# Reading an arginine-rich surface on an OsmC/Ohr protein

Let's begin with an arginine. It sits on a helix of our target, an OsmC/Ohr family protein from Bacillales, with other arginines close by. Like them, it has a flexible hydrocarbon stem ending in a flat, positively charged group.

Here is the target: MQHKFSMNLSWSQGRNGTGNLSATHLKTHVSIPREMNGPGIGTNPDEMLLGASATCYLITFAALLENSKIPVVTLSMEAEGFVDVTDGVFTYEKIIHKPNVKVAHLTEREERRINRLAHKAEQTCMISKALKGNVQIECHLQIEHTTDGQPSTSTI

And here is our starting design, a minibinder of 77 residues: QNYYAEAGGNPALFRLVVDAVKAEADSYNFSKDITSAMDIMFFYFVVEDAAEERGGTVTEAQKRAALEIFREFLRNR

Co-folded model of the target and the binder:
């Protein structure tokens, strides 16, 4: 079964202009980002692609952690997107997903499992699959259990 | 049906993996019938994880066989 998502956009002026984007739940202004010598008003394609990638990953990872009964206290994430400009060609080169999982307790077996879940979330995420072969995607997982303030990888 | 004989790969490892997944079934949140694409994907992860814990891998055919074995297991418990 196919599901359809729709969006309306409008644009005012030229390169230094701004636009409007409206979907059912996503409504924002857009313009060329300052990194590409634009006005930097609202959001931009670089952030929107990064946001789609990161949201898809985090949702998938959260579901896998829950299904594996991992004792998650907090789940958070940073993400970075890298756009290259070579010979006037703009290429979205790389995305780094930086999930952070705080757990109530951690064994060596659970640590291995969380690492495999993090990797599996990347492989399963629909947006990561859509980008495969065009954008390099990396996952840099951090696991905390904060009993003594040290990352879990330092206590094995 | 003899899912173990028809799956290819390393049959001894596969049997250990299937037995382990059944024994540890309550350590996971499986849906009743494992019917959605997400539920099937999660089950395949569980099988792959069990194999990696034992220093090996399973084939795609073995994962499909494991799913049918596990569906029968869920129906009969």

That arginine is the target's R113. Around it lie R109, R112, R116, L117, K120 and T124, all helical. A second stretch of the target contributes L64, E66, N67 and S68 from a helix, and K69 from the adjoining loop.

Every structure and outcome here is computed, and none has been checked by experiment. Each candidate is made from the best design so far, the incumbent, and compared with it.

## The binder's loop and third helix

Our first candidate is N29->D, in a binder loop, and its predicted affinity is lower. A neutral amide becomes a negative carboxylate of similar size. Neither this candidate nor the starting design can be placed reliably on the target, so we have no contacts to explain the result.

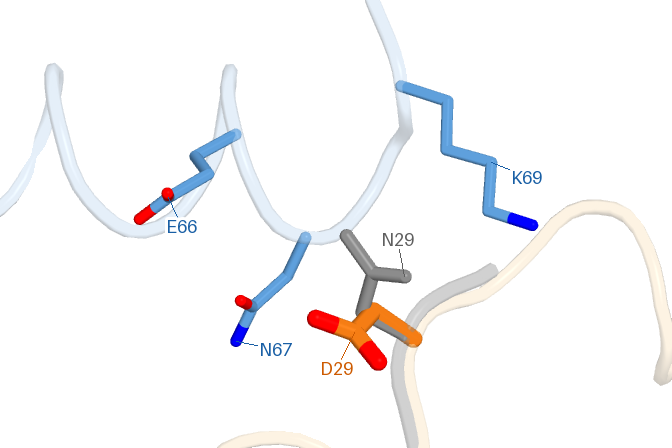
N29->D, with the old side chain in gray, the new one in orange, and target residues E66, N67 and K69 in blue. Each close-up shows one of several predicted models, with close polar atoms joined by dashes; some don't hold up in repeat predictions, and the text doesn't count them.

Next comes F45->N + D49->N, in the binder's third helix, and the pair is predicted to be harmful. An aromatic ring and a negative charge disappear together, so we cannot blame either mutation alone. The binding geometry is still uncertain, and the starting design remains the incumbent.

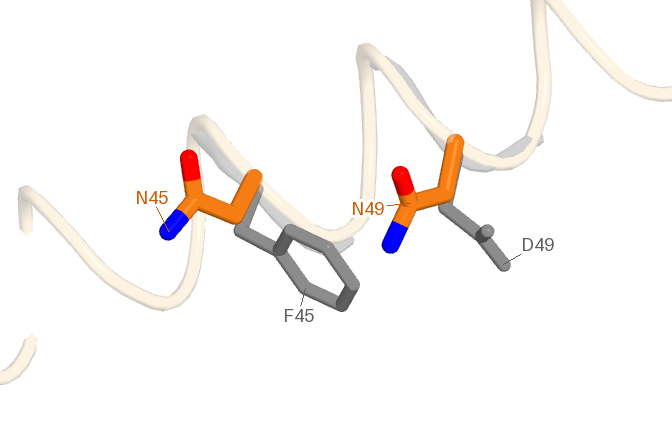
F45->N + D49->N, with the old binder laid onto the new pose and no target residue near enough to draw.

Now take S27->D + Y28->W, where the binder's second helix meets the loop. This is predicted to boost binding, and a credible complex emerges. The binder's D27 only grazes target S68 and K69, while its W28 rests against target S68 and R113. The broad ring may offer a good packing surface, and the acid may suit the positive surroundings, but this comparison cannot separate them. Both mutations go forward in the new incumbent.

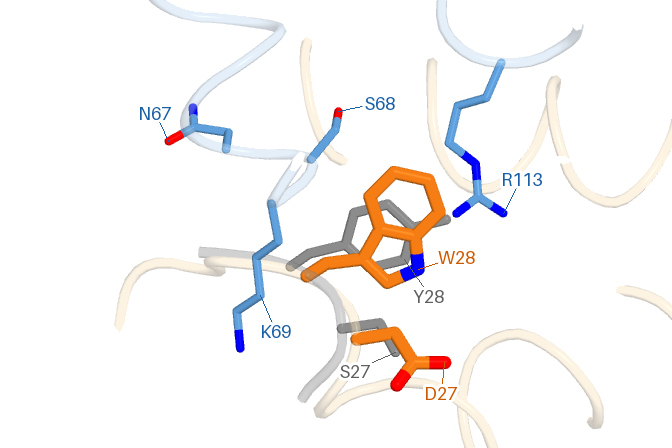
S27->D + Y28->W beside target residues N67, S68, K69 and R113.

## Facing the target's basic helix

With F45->L, predicted affinity is far lower. In the incumbent, the binder's F45 nestles among target R113, R116, L117 and K120. Remember that arginine and lysine have long stems, which can form a nonpolar surface alongside a leucine. The replacement is still hydrophobic, yet the model loses any dependable placement, suggesting that the ring's size or flatness matters.

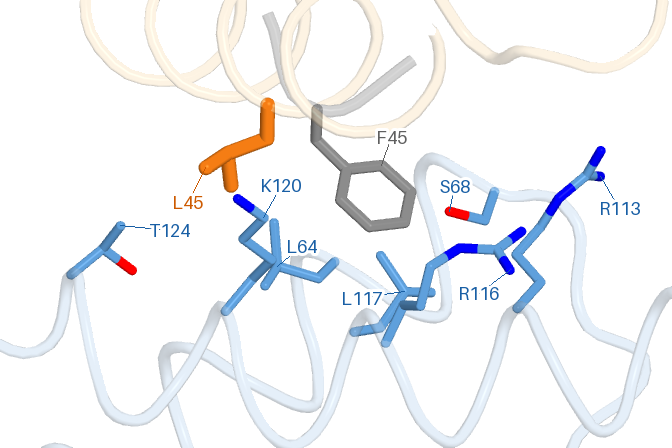
F45->L among target residues including R113, R116, L117 and K120.

What about F45->P? It is predicted to be strongly deleterious, again leaving the complex uncertain. Proline probably cannot cover the surface that phenylalanine covers, and because it lacks a backbone amide hydrogen, it may also disturb the binder's helix. We keep F45.

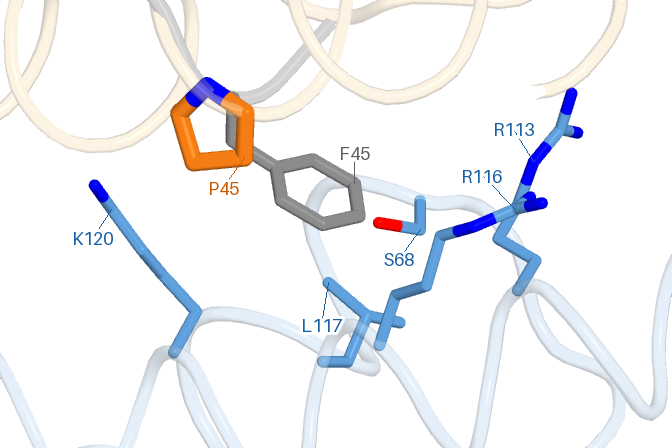
F45->P laid onto the incumbent's pose, with target residues S68, R113, R116, L117 and K120.

Two turns along the same helix, E53->K is computed to be highly unfavorable. The binder's E53 lies against target R109 and forms salt bridges with R112 and R116. With lysine, no trustworthy arrangement is found. The likely reason is that reversing the charge turns attraction to these arginines into repulsion.

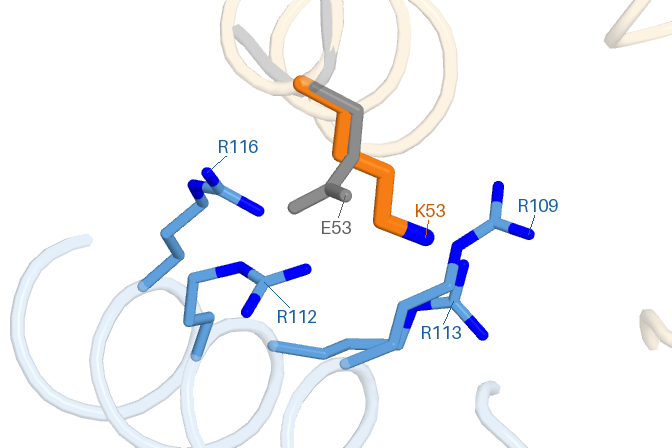
E53->K laid onto the incumbent's pose, facing target R109, R112, R113 and R116.

## The loop beside target S68

Back in the binder's loop, W28->F is predicted to be beneficial. Phenylalanine touches target S68 and R113, just as tryptophan does, so the contact partners do not explain the gain. Perhaps the smaller ring fits that space more comfortably. This candidate becomes the incumbent, carrying D27 and F28.

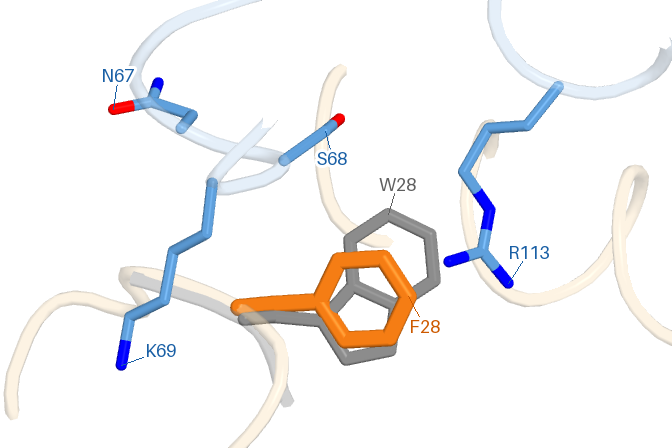
W28->F next to target residues N67, S68, K69 and R113.

## Around target R116

The mutation E52->N, in the binder's third helix, is predicted to be neutral. Glutamate both leans on target R116 and forms a salt bridge with it, whereas asparagine keeps only the packing. That bridge appears dispensable, possibly because the binder's D49 and E53 also pair with R116 in the incumbent. With no clear gain, E52 stays.

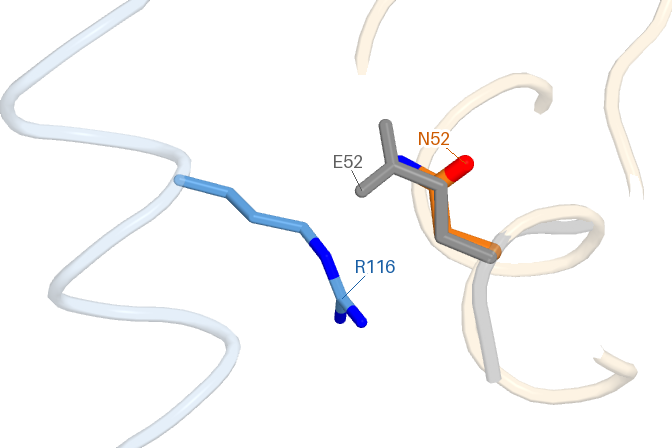
E52->N alongside target R116.

Our next candidate, F45->D, is predicted to diminish binding sharply. You might expect an acid to suit target R113, R116 and K120, but the ring that lies against them and L117 is gone, and the binder has no reliable position. Together with leucine and proline, this suggests that the spot needs a broad nonpolar face despite the charges around it.

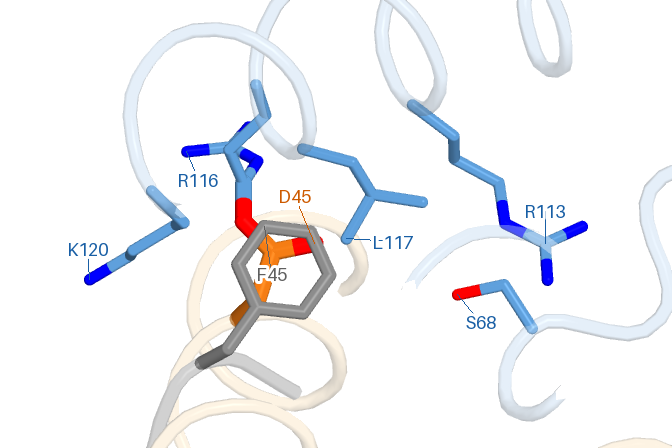
F45->D with target residues S68, R113, R116, L117 and K120.

For E53->W, predicted affinity is much lower. In the current incumbent, the binder's E53 touches target R109 and forms salt bridges with R109, R112 and R116. Tryptophan can stack against arginine in principle, but here it yields no convincing complex. As with lysine, losing the negative charge is a plausible cause, and the extra bulk may add to it.

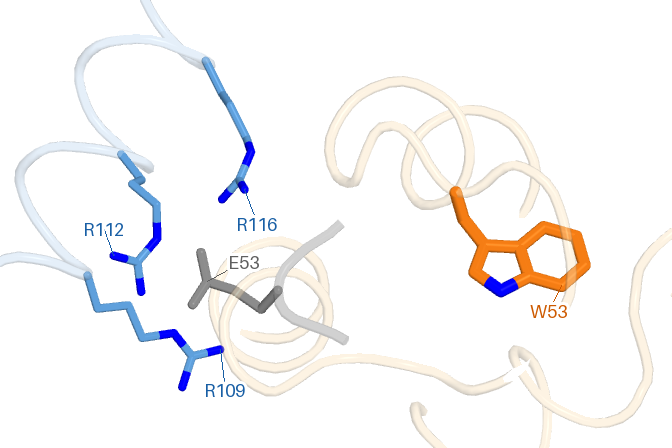
E53->W laid onto the incumbent's pose, near target R109, R112 and R116.

One turn back, D49->Q is predicted to be very harmful. The binder's D49 sits against target R113 and R116 and pairs with their charges. Glutamine is longer and neutral, and with it the docking becomes uncertain. Hydrogen-bonding ability alone seems a poor substitute for the acid, although charge and length change together here. The incumbent stands.

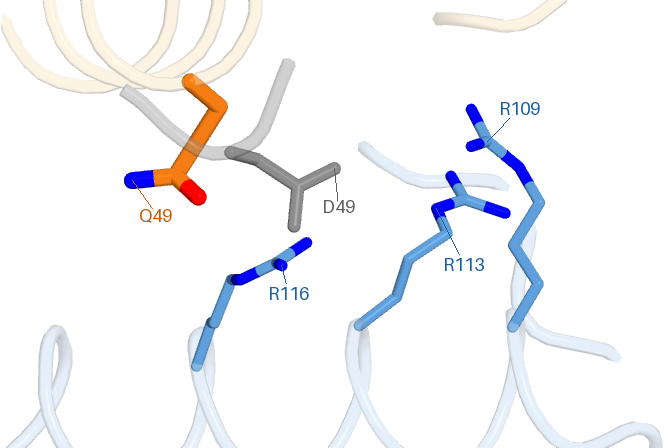
D49->Q opposite target R109, R113 and R116.

## From target S68 across to K120

Consider F28->Y, which returns this loop position to its starting residue. It is computed to be unfavorable. Tyrosine still meets target S68 and R113, but elsewhere the binder's F45 loses its contact with R113. The added hydroxyl may shift how that arginine lies between the binder's rings. We retain F28.

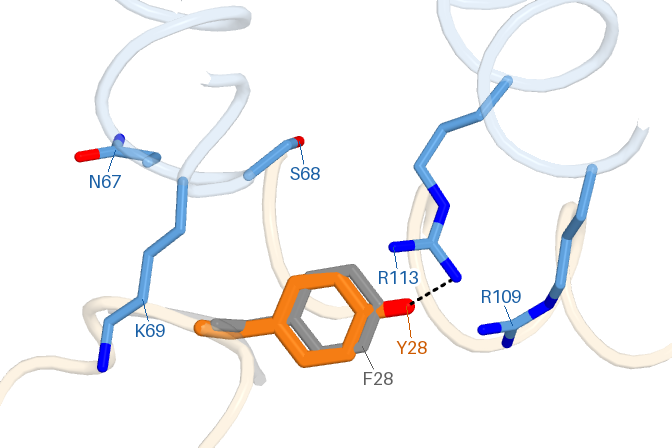
F28->Y with target residues N67, S68, K69, R109 and R113.

In the binder's third helix, M41->D is predicted to boost binding greatly. Methionine lies against target L64, K120 and T124, and aspartate trades that packing for a salt bridge with K120. The neighbors adjust too: the binder's F42 now reaches target L64, while its E48 gives up a salt bridge with K120.

One reading is that position 41 is the better place from which to pair with this lysine, while F42 takes over the nonpolar contact. D41 joins D27 and F28 in the new incumbent.

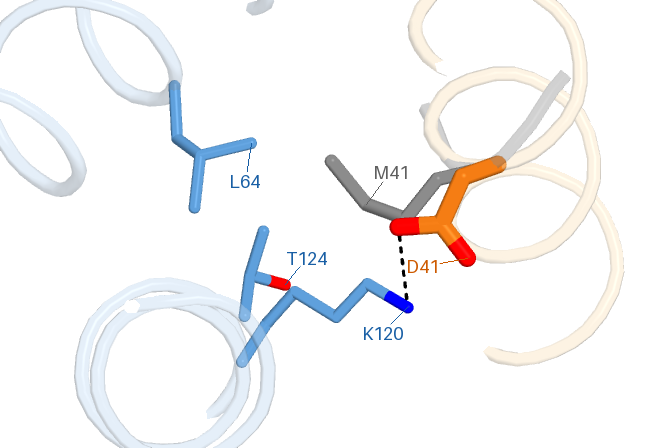
M41->D beside target L64, K120 and T124.

Then we have F28->Q, which is predicted to be severely deleterious. Glutamine makes a hydrogen bond to target R113, but the ring's packing against S68 and R113 is lost, and the binder's E53 no longer rests against target R116. Tryptophan, phenylalanine and tyrosine all supply that packing at position 28, and a hydrogen bond apparently cannot replace it.

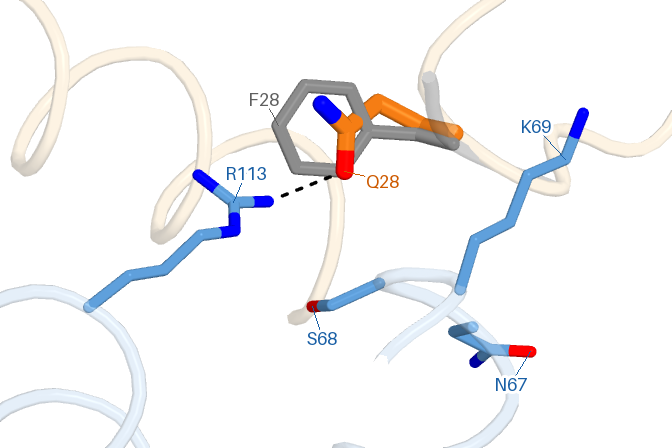
F28->Q near target residues N67, S68, K69 and R113.

With D41->E, predicted affinity is essentially unchanged. The longer acid keeps the salt bridge to target K120, and the binder's D49 gains packing against target R113 without any clear benefit. Lysine is flexible, which may let it meet a carboxylate at either length. The incumbent keeps D41.

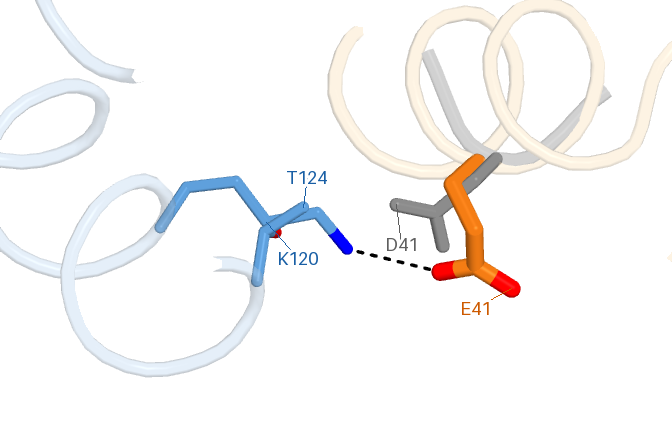
D41->E alongside target K120 and T124.

## Around target R109

We revisit E53->K, now with F28 and D41 in the binder, and predicted affinity is again far lower. This time there is a modelled complex to inspect. Lysine still touches target R109, but the glutamate's salt bridges to R109, R112 and R116 are gone.

Elsewhere, the binder's E52 switches its salt bridge from target R116 to R109, its D49 gains a backbone hydrogen bond with R109, and its D41 gains a hydrogen bond to target T124. These additions apparently cannot offset placing a positive charge among the arginines, and E53 stays.

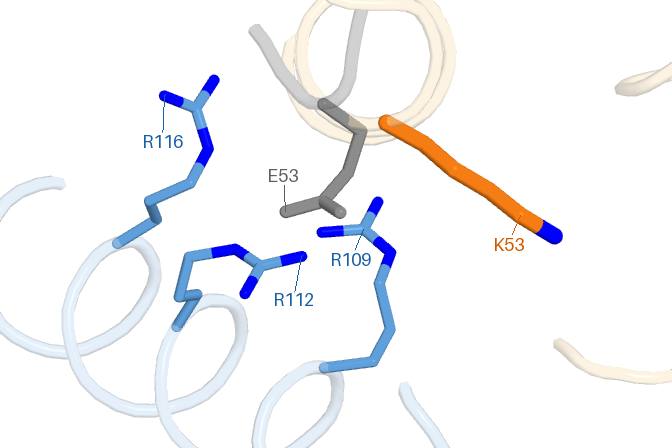
E53->K facing target R109, R112 and R116.

## The interface as a whole

The best design overall carries S27->D + Y28->F + M41->D. Its predicted affinity is far higher than the starting design's, and its interface is modelled with confidence.

Here is its sequence: QNYYAEAGGNPALFRLVVDAVKAEADDFNFSKDITSAMDIDFFYFVVEDAAEERGGTVTEAQKRAALEIFREFLRNR

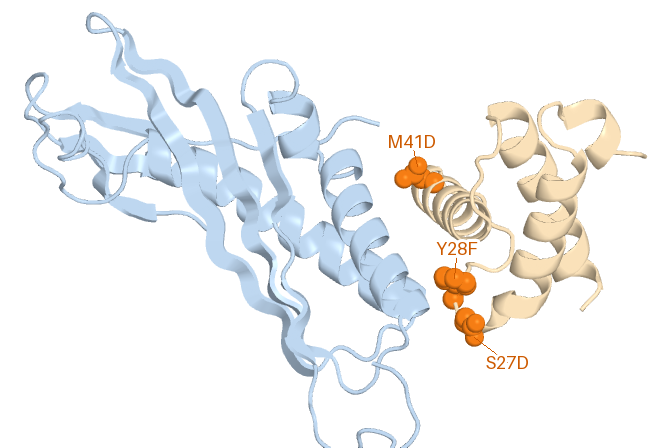
The whole final complex, with the target in pale blue, the binder in pale orange, and side chains that differ from the start as orange spheres.

So what does this target want? The predictions favor aromatic rings next to the arginine we began with. The binder's F28 lies against target S68 and R113, and its F45 covers R113, R116, L117 and K120. Phenylalanine is the best residue tried at both positions.

They also favor acids along the binder's third helix: aspartate or glutamate at 41 for target K120, aspartate at 49 for R113 and R116, and glutamate at 53 for R109, R112 and R116. Binder position 52 is more forgiving, since asparagine there is predicted to be harmless.

Other modelled contacts remain untested. The binder's E24 pairs with target R109 and R113, its D26 makes a backbone hydrogen bond with K69, and its F42 meets L64 and N67. Its R54 sits near the like charge of target R109, a possible liability. As for the binder's N29, it ends up hydrogen-bonded to the target backbone at E66 and N67, and aspartate there is disfavored, though tried only in the starting design.

The predictions argue against giving up the ring at binder position 28 or 45, even for a side chain that could pair with an arginine, and against removing the acid at 49 or 53. On this positively charged surface, they favor carboxylates placed where they can reach the charged tips, with flat rings covering the nonpolar surface in between.